Researcher: The target is an MmcQ/YjbR family DNA-binding protein from Paenibacillus ginsengarvi, and the binder is a 94-residue minibinder.

Target sequence: MNSETVGLLQPFKEVKGLAITINDVRQIALSLPKTDEVEHWDKPSFRVNGKIYAVVQKDGVSVTVKTTREEREALTTFEPEIYSVPTNFQRLHYMIVNTERIRKDDFRSVLVRAWRLVASKHIVKTYDEQRSK

Starting binder: MKTADELFKEVMKEAKADIKGKPTKAQQLNVDFVRLLHKLKDKDAQAFFIKVFFRVAKKNPELFGLYEKHEKKKVELFKALGFTEKELKKLAAA

A model of the two together, with the target as the first chain:
Amino acid sequence: MNSETVGLLQPFKEVKGLAITINDVRQIALSLPKTDEVEHWDKPSFRVNGKIYAVVQKDGVSVTVKTTREEREALTTFEPEIYSVPTNFQRLHYMIVNTERIRKDDFRSVLVRAWRLVASKHIVKTYDEQRSK
Amino acid sequence: MKTADELFKEVMKEAKADIKGKPTKAQQLNVDFVRLLHKLKDKDAQAFFIKVFFRVAKKNPELFGLYEKHEKKKVELFKALGFTEKELKKLAAA
């Protein structure tokens, strides 16, 4: 006897126009100086000199990003539907971003900020100077 | 793509337009917080947090008051973004 779920589960997302694809993550990350992509078991990760600043999770919609404790506290307070900190991250400086809920321009900013935390000060300074022209 | 200064000006203009007569405490706190964010030296952080905060404050005007009651968390964020305690006290006194 087959039963059909009608109207009880909504697999689609309310904010379709804001979805970020894995290709979007790659395009943004690989545009940042000295970024290397390293794949481990279908999880794209992005690093500067071996230091991870972003990992696309297996679900394809969660992205772990480098952050500060203060920044993630503010962001999880302001937009808990977008930003979260799993229990196992309490002593780490990472947070999870829900790419189905975040605006693309916000995500770009978050990813650039994560990169700033692992890139050398010289690289970041050069990047900022080129963008201010 | 808008600069942090352009975004600040737009946000302040919209906030003033939303105020009818005397601002509510929440409206005043939102304006004060945006002005403090505009003093961030990191222009990328300035643009990002002004945009995010103003969007959130429009959806939930009382949230900013709750964050302000947690003054320690606000100070920790601004220190992480490059402000000294001396600078924060000067900005709060103005």

Where do they meet?

Modeller: The binder initially lies against two helical stretches of the target. One presents Ala74, Leu75 and Phe78 among several glutamates, while the other includes Asp106 and Arg113. All structures and outcomes here are computed, not measured, with changes in binding judged by how a structure predictor rates each variant's interface. Each mutant is made from, and compared with, the best so far, the working design.

Researcher: What does methionine in place of Ala80 do? That alanine, in binder helix 4, rests against target Glu70.

Modeller: The mutant is predicted to bind worse. Methionine still meets Glu70, but the binder shifts, and its Val56 and Tyr67 leave target Phe78. The longer side chain may not fit the original arrangement.

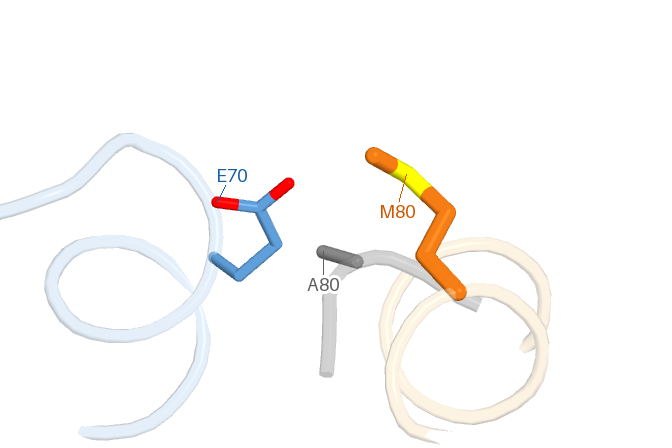
Methionine (orange) in place of binder Ala80 (gray), with target Glu70 in blue. The close-ups each come from a single predicted structure, whose polar contacts are dashed; the text goes by what most predictions agree on, which may be fewer bonds.

Researcher: And glutamate in place of Lys73, which forms a salt bridge from helix 4 to the target's Glu73?

Modeller: That is inferior by the score, and the model cannot place the binder reliably. Turning an attractive pair into two negative charges is a plausible cause.

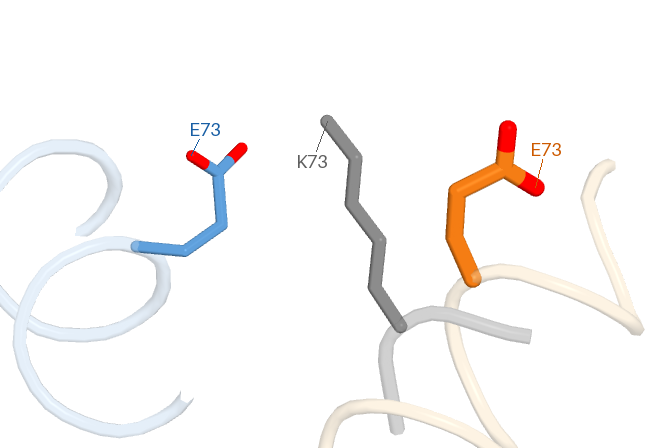
Glutamate in place of binder Lys73, shown with target Glu73.

Researcher: Leu81, also in helix 4, only grazes target Arg113. What about glutamine in its place?

Modeller: Binding is less likely, by the model. Glutamine finds no lasting partner, and binder Asp44 loses its salt bridge to target Arg116. Leucine may help support the binder's own fold.

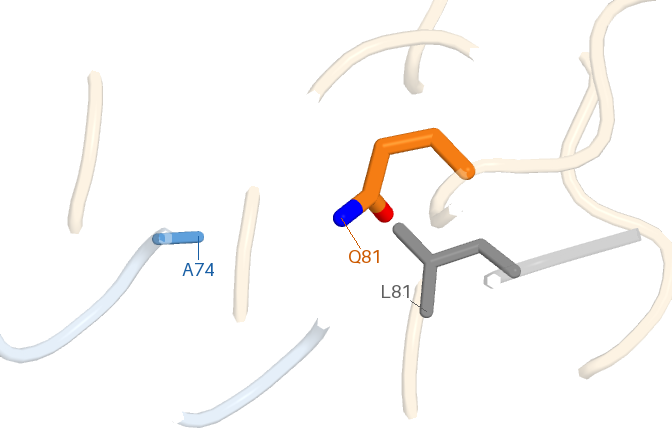
Glutamine in place of binder Leu81, shown with target Ala74.

Researcher: In helix 3, Lys51 pairs with target Asp105 and Asp106. How does glutamine in place of that lysine fare?

Modeller: It is predicted to bind worse, and no dependable placement emerges. Glutamine can form hydrogen bonds, but it lacks the positive charge that these aspartates probably call for.

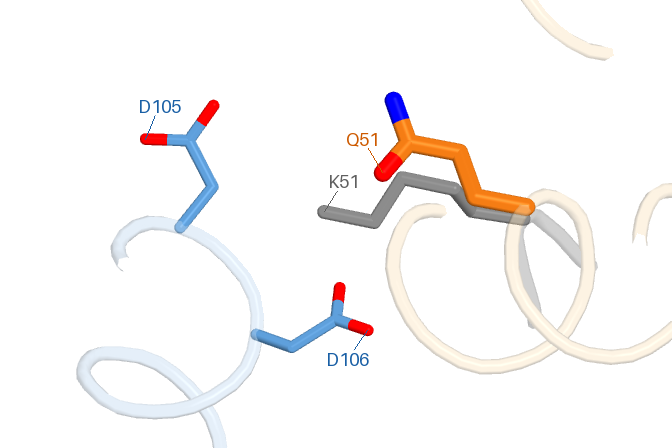
Glutamine in place of binder Lys51, with target Asp105 and Asp106.

Researcher: What about leucine in place of Phe53, a helix 3 residue lying against target Phe78?

Modeller: The two are about level by the score, so the starting binder remains the working design. Leucine keeps the Phe78 contact, suggesting that an aromatic ring is dispensable here. Among other changes, binder Val52 gains target Leu75, while binder Val56 loses target Glu79.

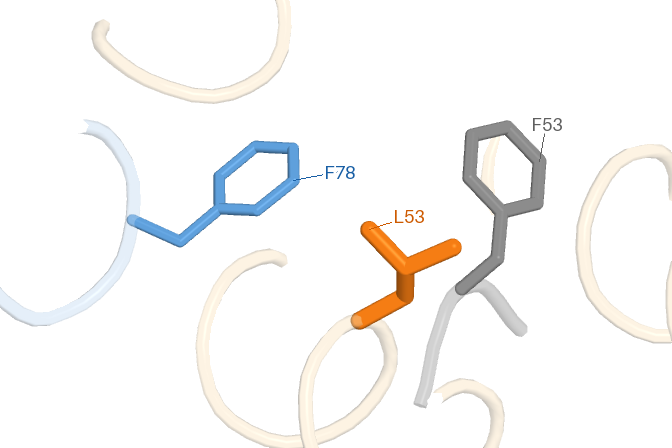
Leucine in place of binder Phe53, beside target Phe78.

Researcher: Glu76 in helix 4 sits against target Glu70. What happens with glutamine in its place?

Modeller: This mutant is predicted to bind better and becomes the working design. Glutamine has no consistent target contact, but the binder repositions. Its Leu29 reaches target Thr77 and Phe78, and its Leu36 meets Glu70, while its Phe53 and Leu63 leave Phe78. Removing a negative charge beside an acidic patch may relieve repulsion and permit this arrangement.

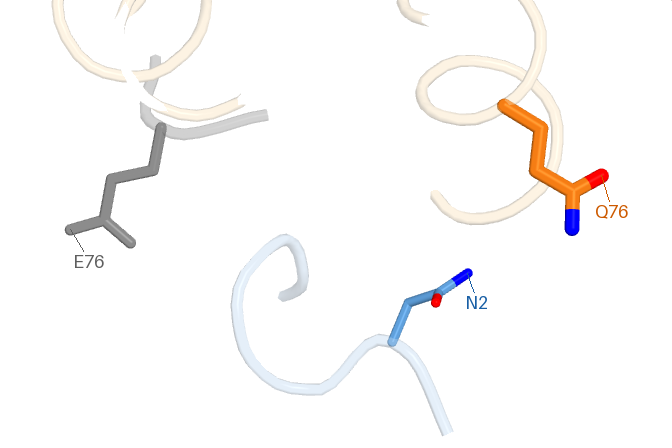
Glutamine in place of binder Glu76, shown with target Asn2.

Researcher: In that design, Phe54 of helix 3 touches Leu9 in a target loop. What about arginine in place of Phe54?

Modeller: It is far inferior by the score. Arginine holds no steady contact, and the binder moves, giving up the contacts just gained by Leu29 and Leu36. A charged group is probably a poor partner for the target's nonpolar leucine.

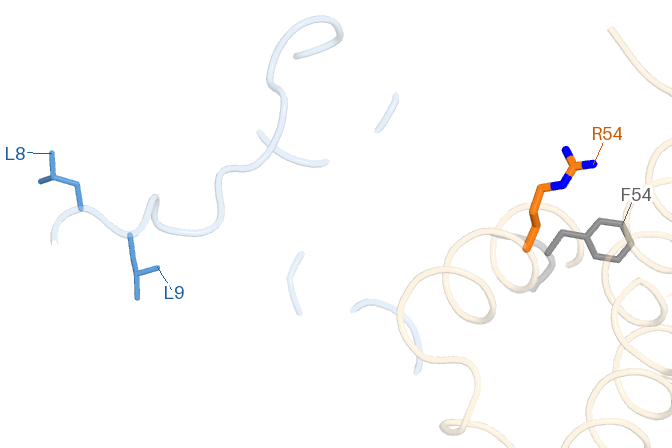
Arginine in place of binder Phe54, with target Leu8 and Leu9.

Researcher: And isoleucine in place of Phe33, which meets target Phe78 from helix 2?

Modeller: That mutant is much less likely to bind, by the model. Isoleucine fails to keep the contact, and binder Leu29 also leaves Phe78 as the pose changes. A shorter, branched side chain may lack the ring's reach and broad packing surface.

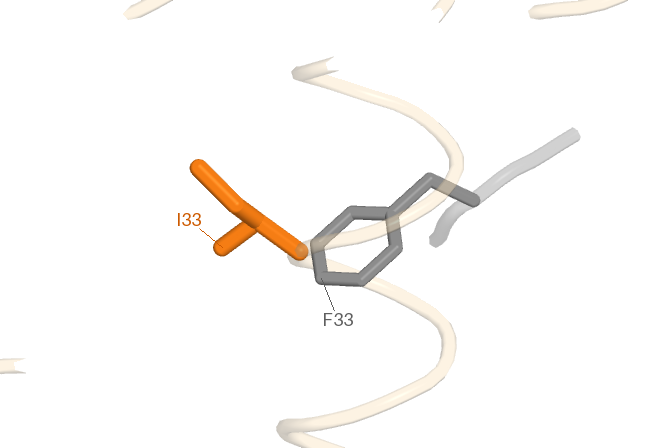
Isoleucine in place of binder Phe33, with no target residue near enough to draw.

Researcher: Ala45 in helix 3 lies against target Arg113. What does methionine in its place do?

Modeller: Predicted binding is far worse. Methionine still touches Arg113, but the binder shifts, and its Leu29 and Leu36 lose their target partners. The extra bulk may prevent a close approach.

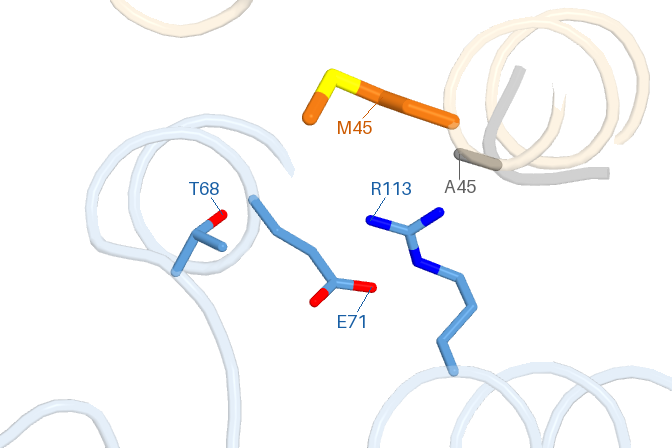
Methionine in place of binder Ala45, with target Thr68, Glu71 and Arg113.

Researcher: Binder Lys51 still bridges to target Asp105 and Asp106. What about methionine in place of it?

Modeller: The mutant is far inferior by the score, and its position on the target is uncertain. Methionine resembles lysine in shape but is uncharged. Together with the glutamine result, this points to the charge as what matters.

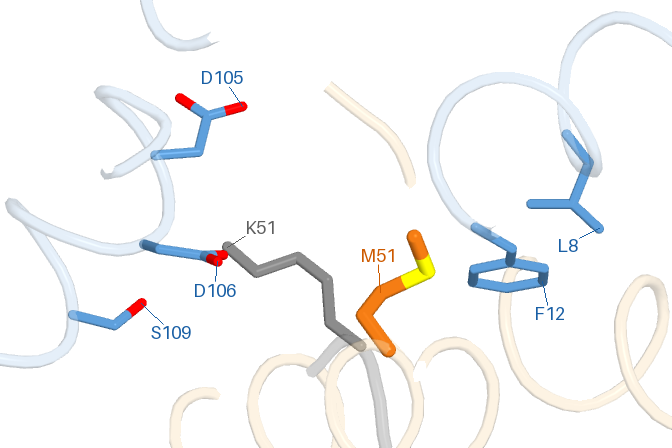
Methionine in place of binder Lys51, with target Leu8, Phe12, Asp105, Asp106 and Ser109.

Researcher: Ala94, in the binder's terminal loop, just brushes target Arg103. How does tryptophan in its place fare?

Modeller: It is predicted to bind much worse. The large ring finds no stable contact, and the binder moves, pulling its Leu29 off target Thr77 and Phe78. The local contacts don't explain so large an effect.

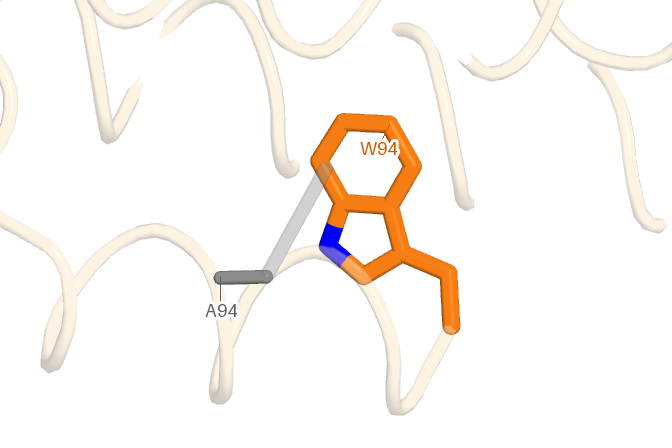
Tryptophan in place of binder Ala94, with no target residue within drawing range.

Researcher: What about aspartate in place of Lys79? From helix 4, the lysine lightly touches target Glu4 and Thr5.

Modeller: By the model, binding is far less likely. Aspartate has no settled partner, and the binder again shifts away from its Leu29 and Leu36 contacts. Repulsion from Glu4 could contribute, as could aspartate's poor fit within helices.

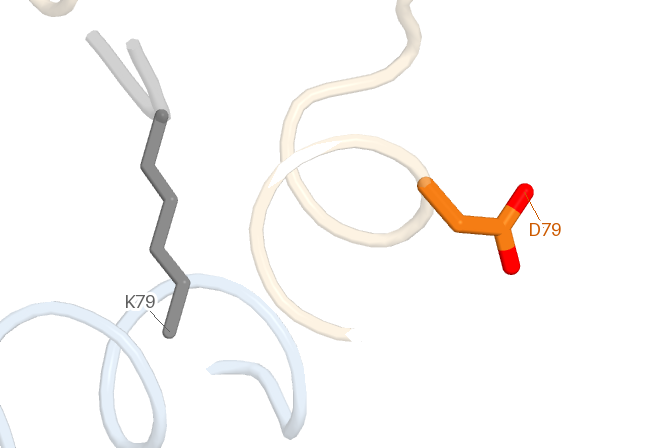
Aspartate in place of binder Lys79, with no target residue close enough to show.

Researcher: And serine in place of Leu29, the helix 2 residue covering target Thr77 and Phe78?

Modeller: That is inferior by the score. Serine makes no lasting contact, and in the altered pose binder Phe54 and Phe64 leave target Leu9. A small polar side chain probably cannot shield the Phe78 ring as leucine does.

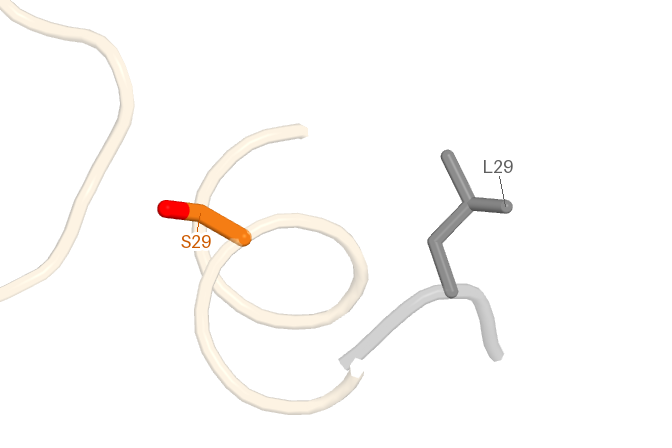
Serine in place of binder Leu29, with no target residue near enough to appear.

Researcher: Phe49 in helix 3 contacts target Glu71 and Leu75. What does leucine in its place do?

Modeller: The mutant is predicted to bind far better and becomes the working design, retaining Gln76. Leucine settles against target Ala74 and Phe78. In binder helix 2, Asp32 meets target Thr77, Leu36 reaches target Glu73, and Arg35 forms a salt bridge with that glutamate. Some contacts go, including binder Lys51's bridge to target Asp105. The smaller side chain may fit this nonpolar patch better and let helix 2 engage more fully.

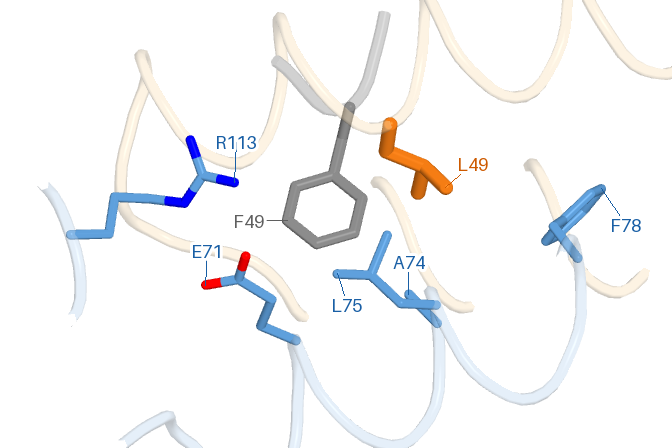
Leucine in place of binder Phe49, with target Glu71, Ala74, Leu75, Phe78 and Arg113.

Researcher: Ala57 in helix 3 is only just in reach of target Leu9. What about valine in its place?

Modeller: Predicted binding is about the same, so alanine stays. Valine makes fuller contact with Leu9, but binder Val52 loses target Phe78, and the two changes may cancel.

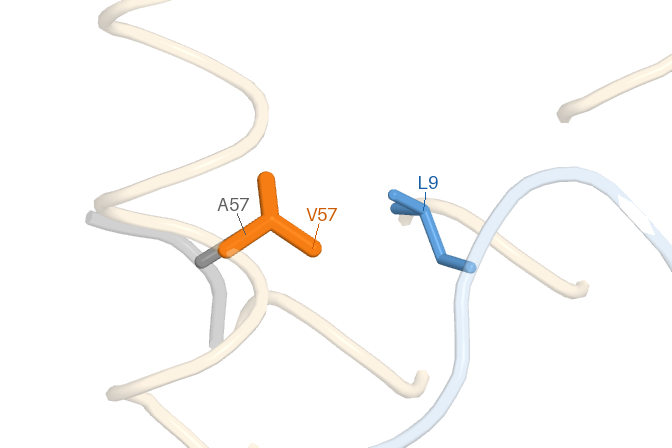
Valine in place of binder Ala57, beside target Leu9.

Researcher: And valine in place of Leu40, a binder loop residue touching target Glu70 and Glu71?

Modeller: It is about as likely to bind, by the model, and isn't carried forward. Valine keeps only Glu70, and binder Leu36 loses target Thr77. The lost contacts appear to contribute little.

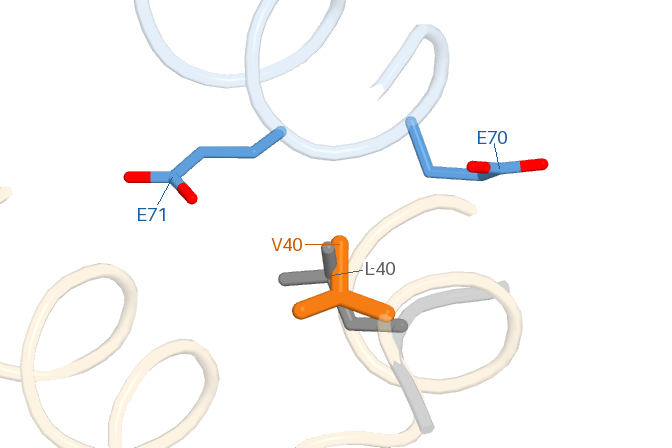
Valine in place of binder Leu40, with target Glu70 and Glu71.

Researcher: Leu29 in helix 2 now rests on target Phe78 alone. What happens with tyrosine in its place?

Modeller: There is little difference by the score, so leucine remains. Tyrosine also lies against Phe78. Given the serine result, the position seems to need a sizeable nonpolar surface, which either residue can supply.

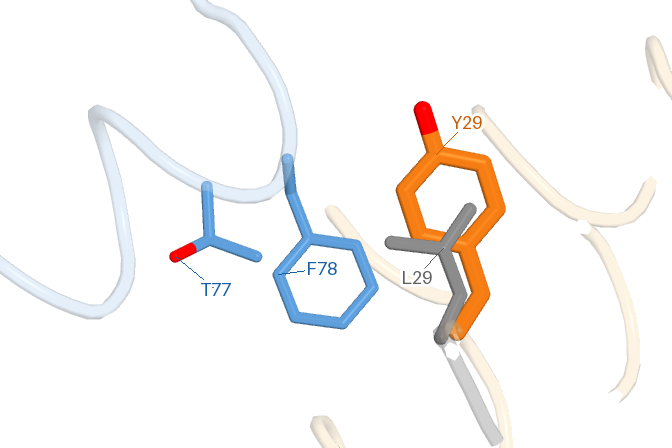
Tyrosine in place of binder Leu29, with target Thr77 and Phe78.

Researcher: Which design comes out best overall?

Modeller: The one with glutamine in place of Glu76 and leucine in place of Phe49. It is predicted to bind far better than the starting binder, and its interface is modelled with confidence.

Its sequence: MKTADELFKEVMKEAKADIKGKPTKAQQLNVDFVRLLHKLKDKDAQAFLIKVFFRVAKKNPELFGLYEKHEKKKVQLFKALGFTEKELKKLAAA

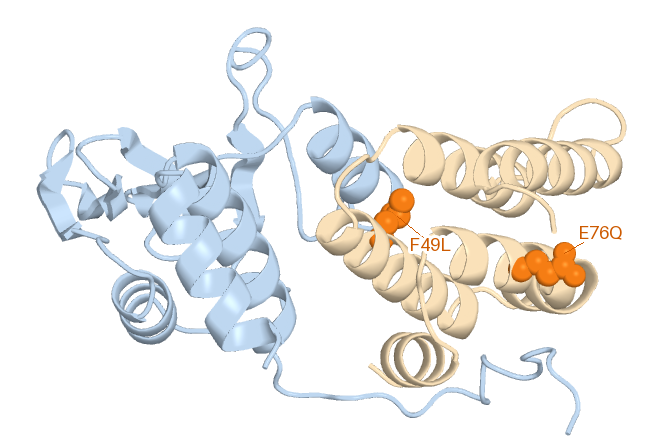
The final complex, with the target pale blue, the binder pale orange, and binder Leu49 and Gln76 as orange spheres.

Researcher: So what does this target want from a binder?

Modeller: The predictions favor nonpolar cover around target Phe78, supplied by binder Leu29, Phe33, Leu49, Val52, Phe53 and Val56. Leucine is strongly preferred to phenylalanine at 49, and phenylalanine to isoleucine at 33, while 29 accepts tyrosine. Binder Phe48 spans the two helical stretches, though no mutant tests it. The target's N-terminal loop offers another nonpolar patch, where its Leu9 meets binder Phe54, Phe64 and Tyr67, and its Leu8 meets helix 5.

Around these patches, the model favors complementary charge. The clearest case is binder Lys51 facing target Asp106. The final interface also pairs binder Arg55 with target Glu79 and Asp106, binder Arg35 and Lys39 with target Glu73, and binder Asp44 with target Arg113. At binder position 76, neutral glutamine is preferred to glutamate.

On the binder, the predictions argue against neutralizing Lys51, making Lys73 or Lys79 acidic, putting polar or charged residues at 29, 54 or 81, and adding bulk at 45, 80 or 94.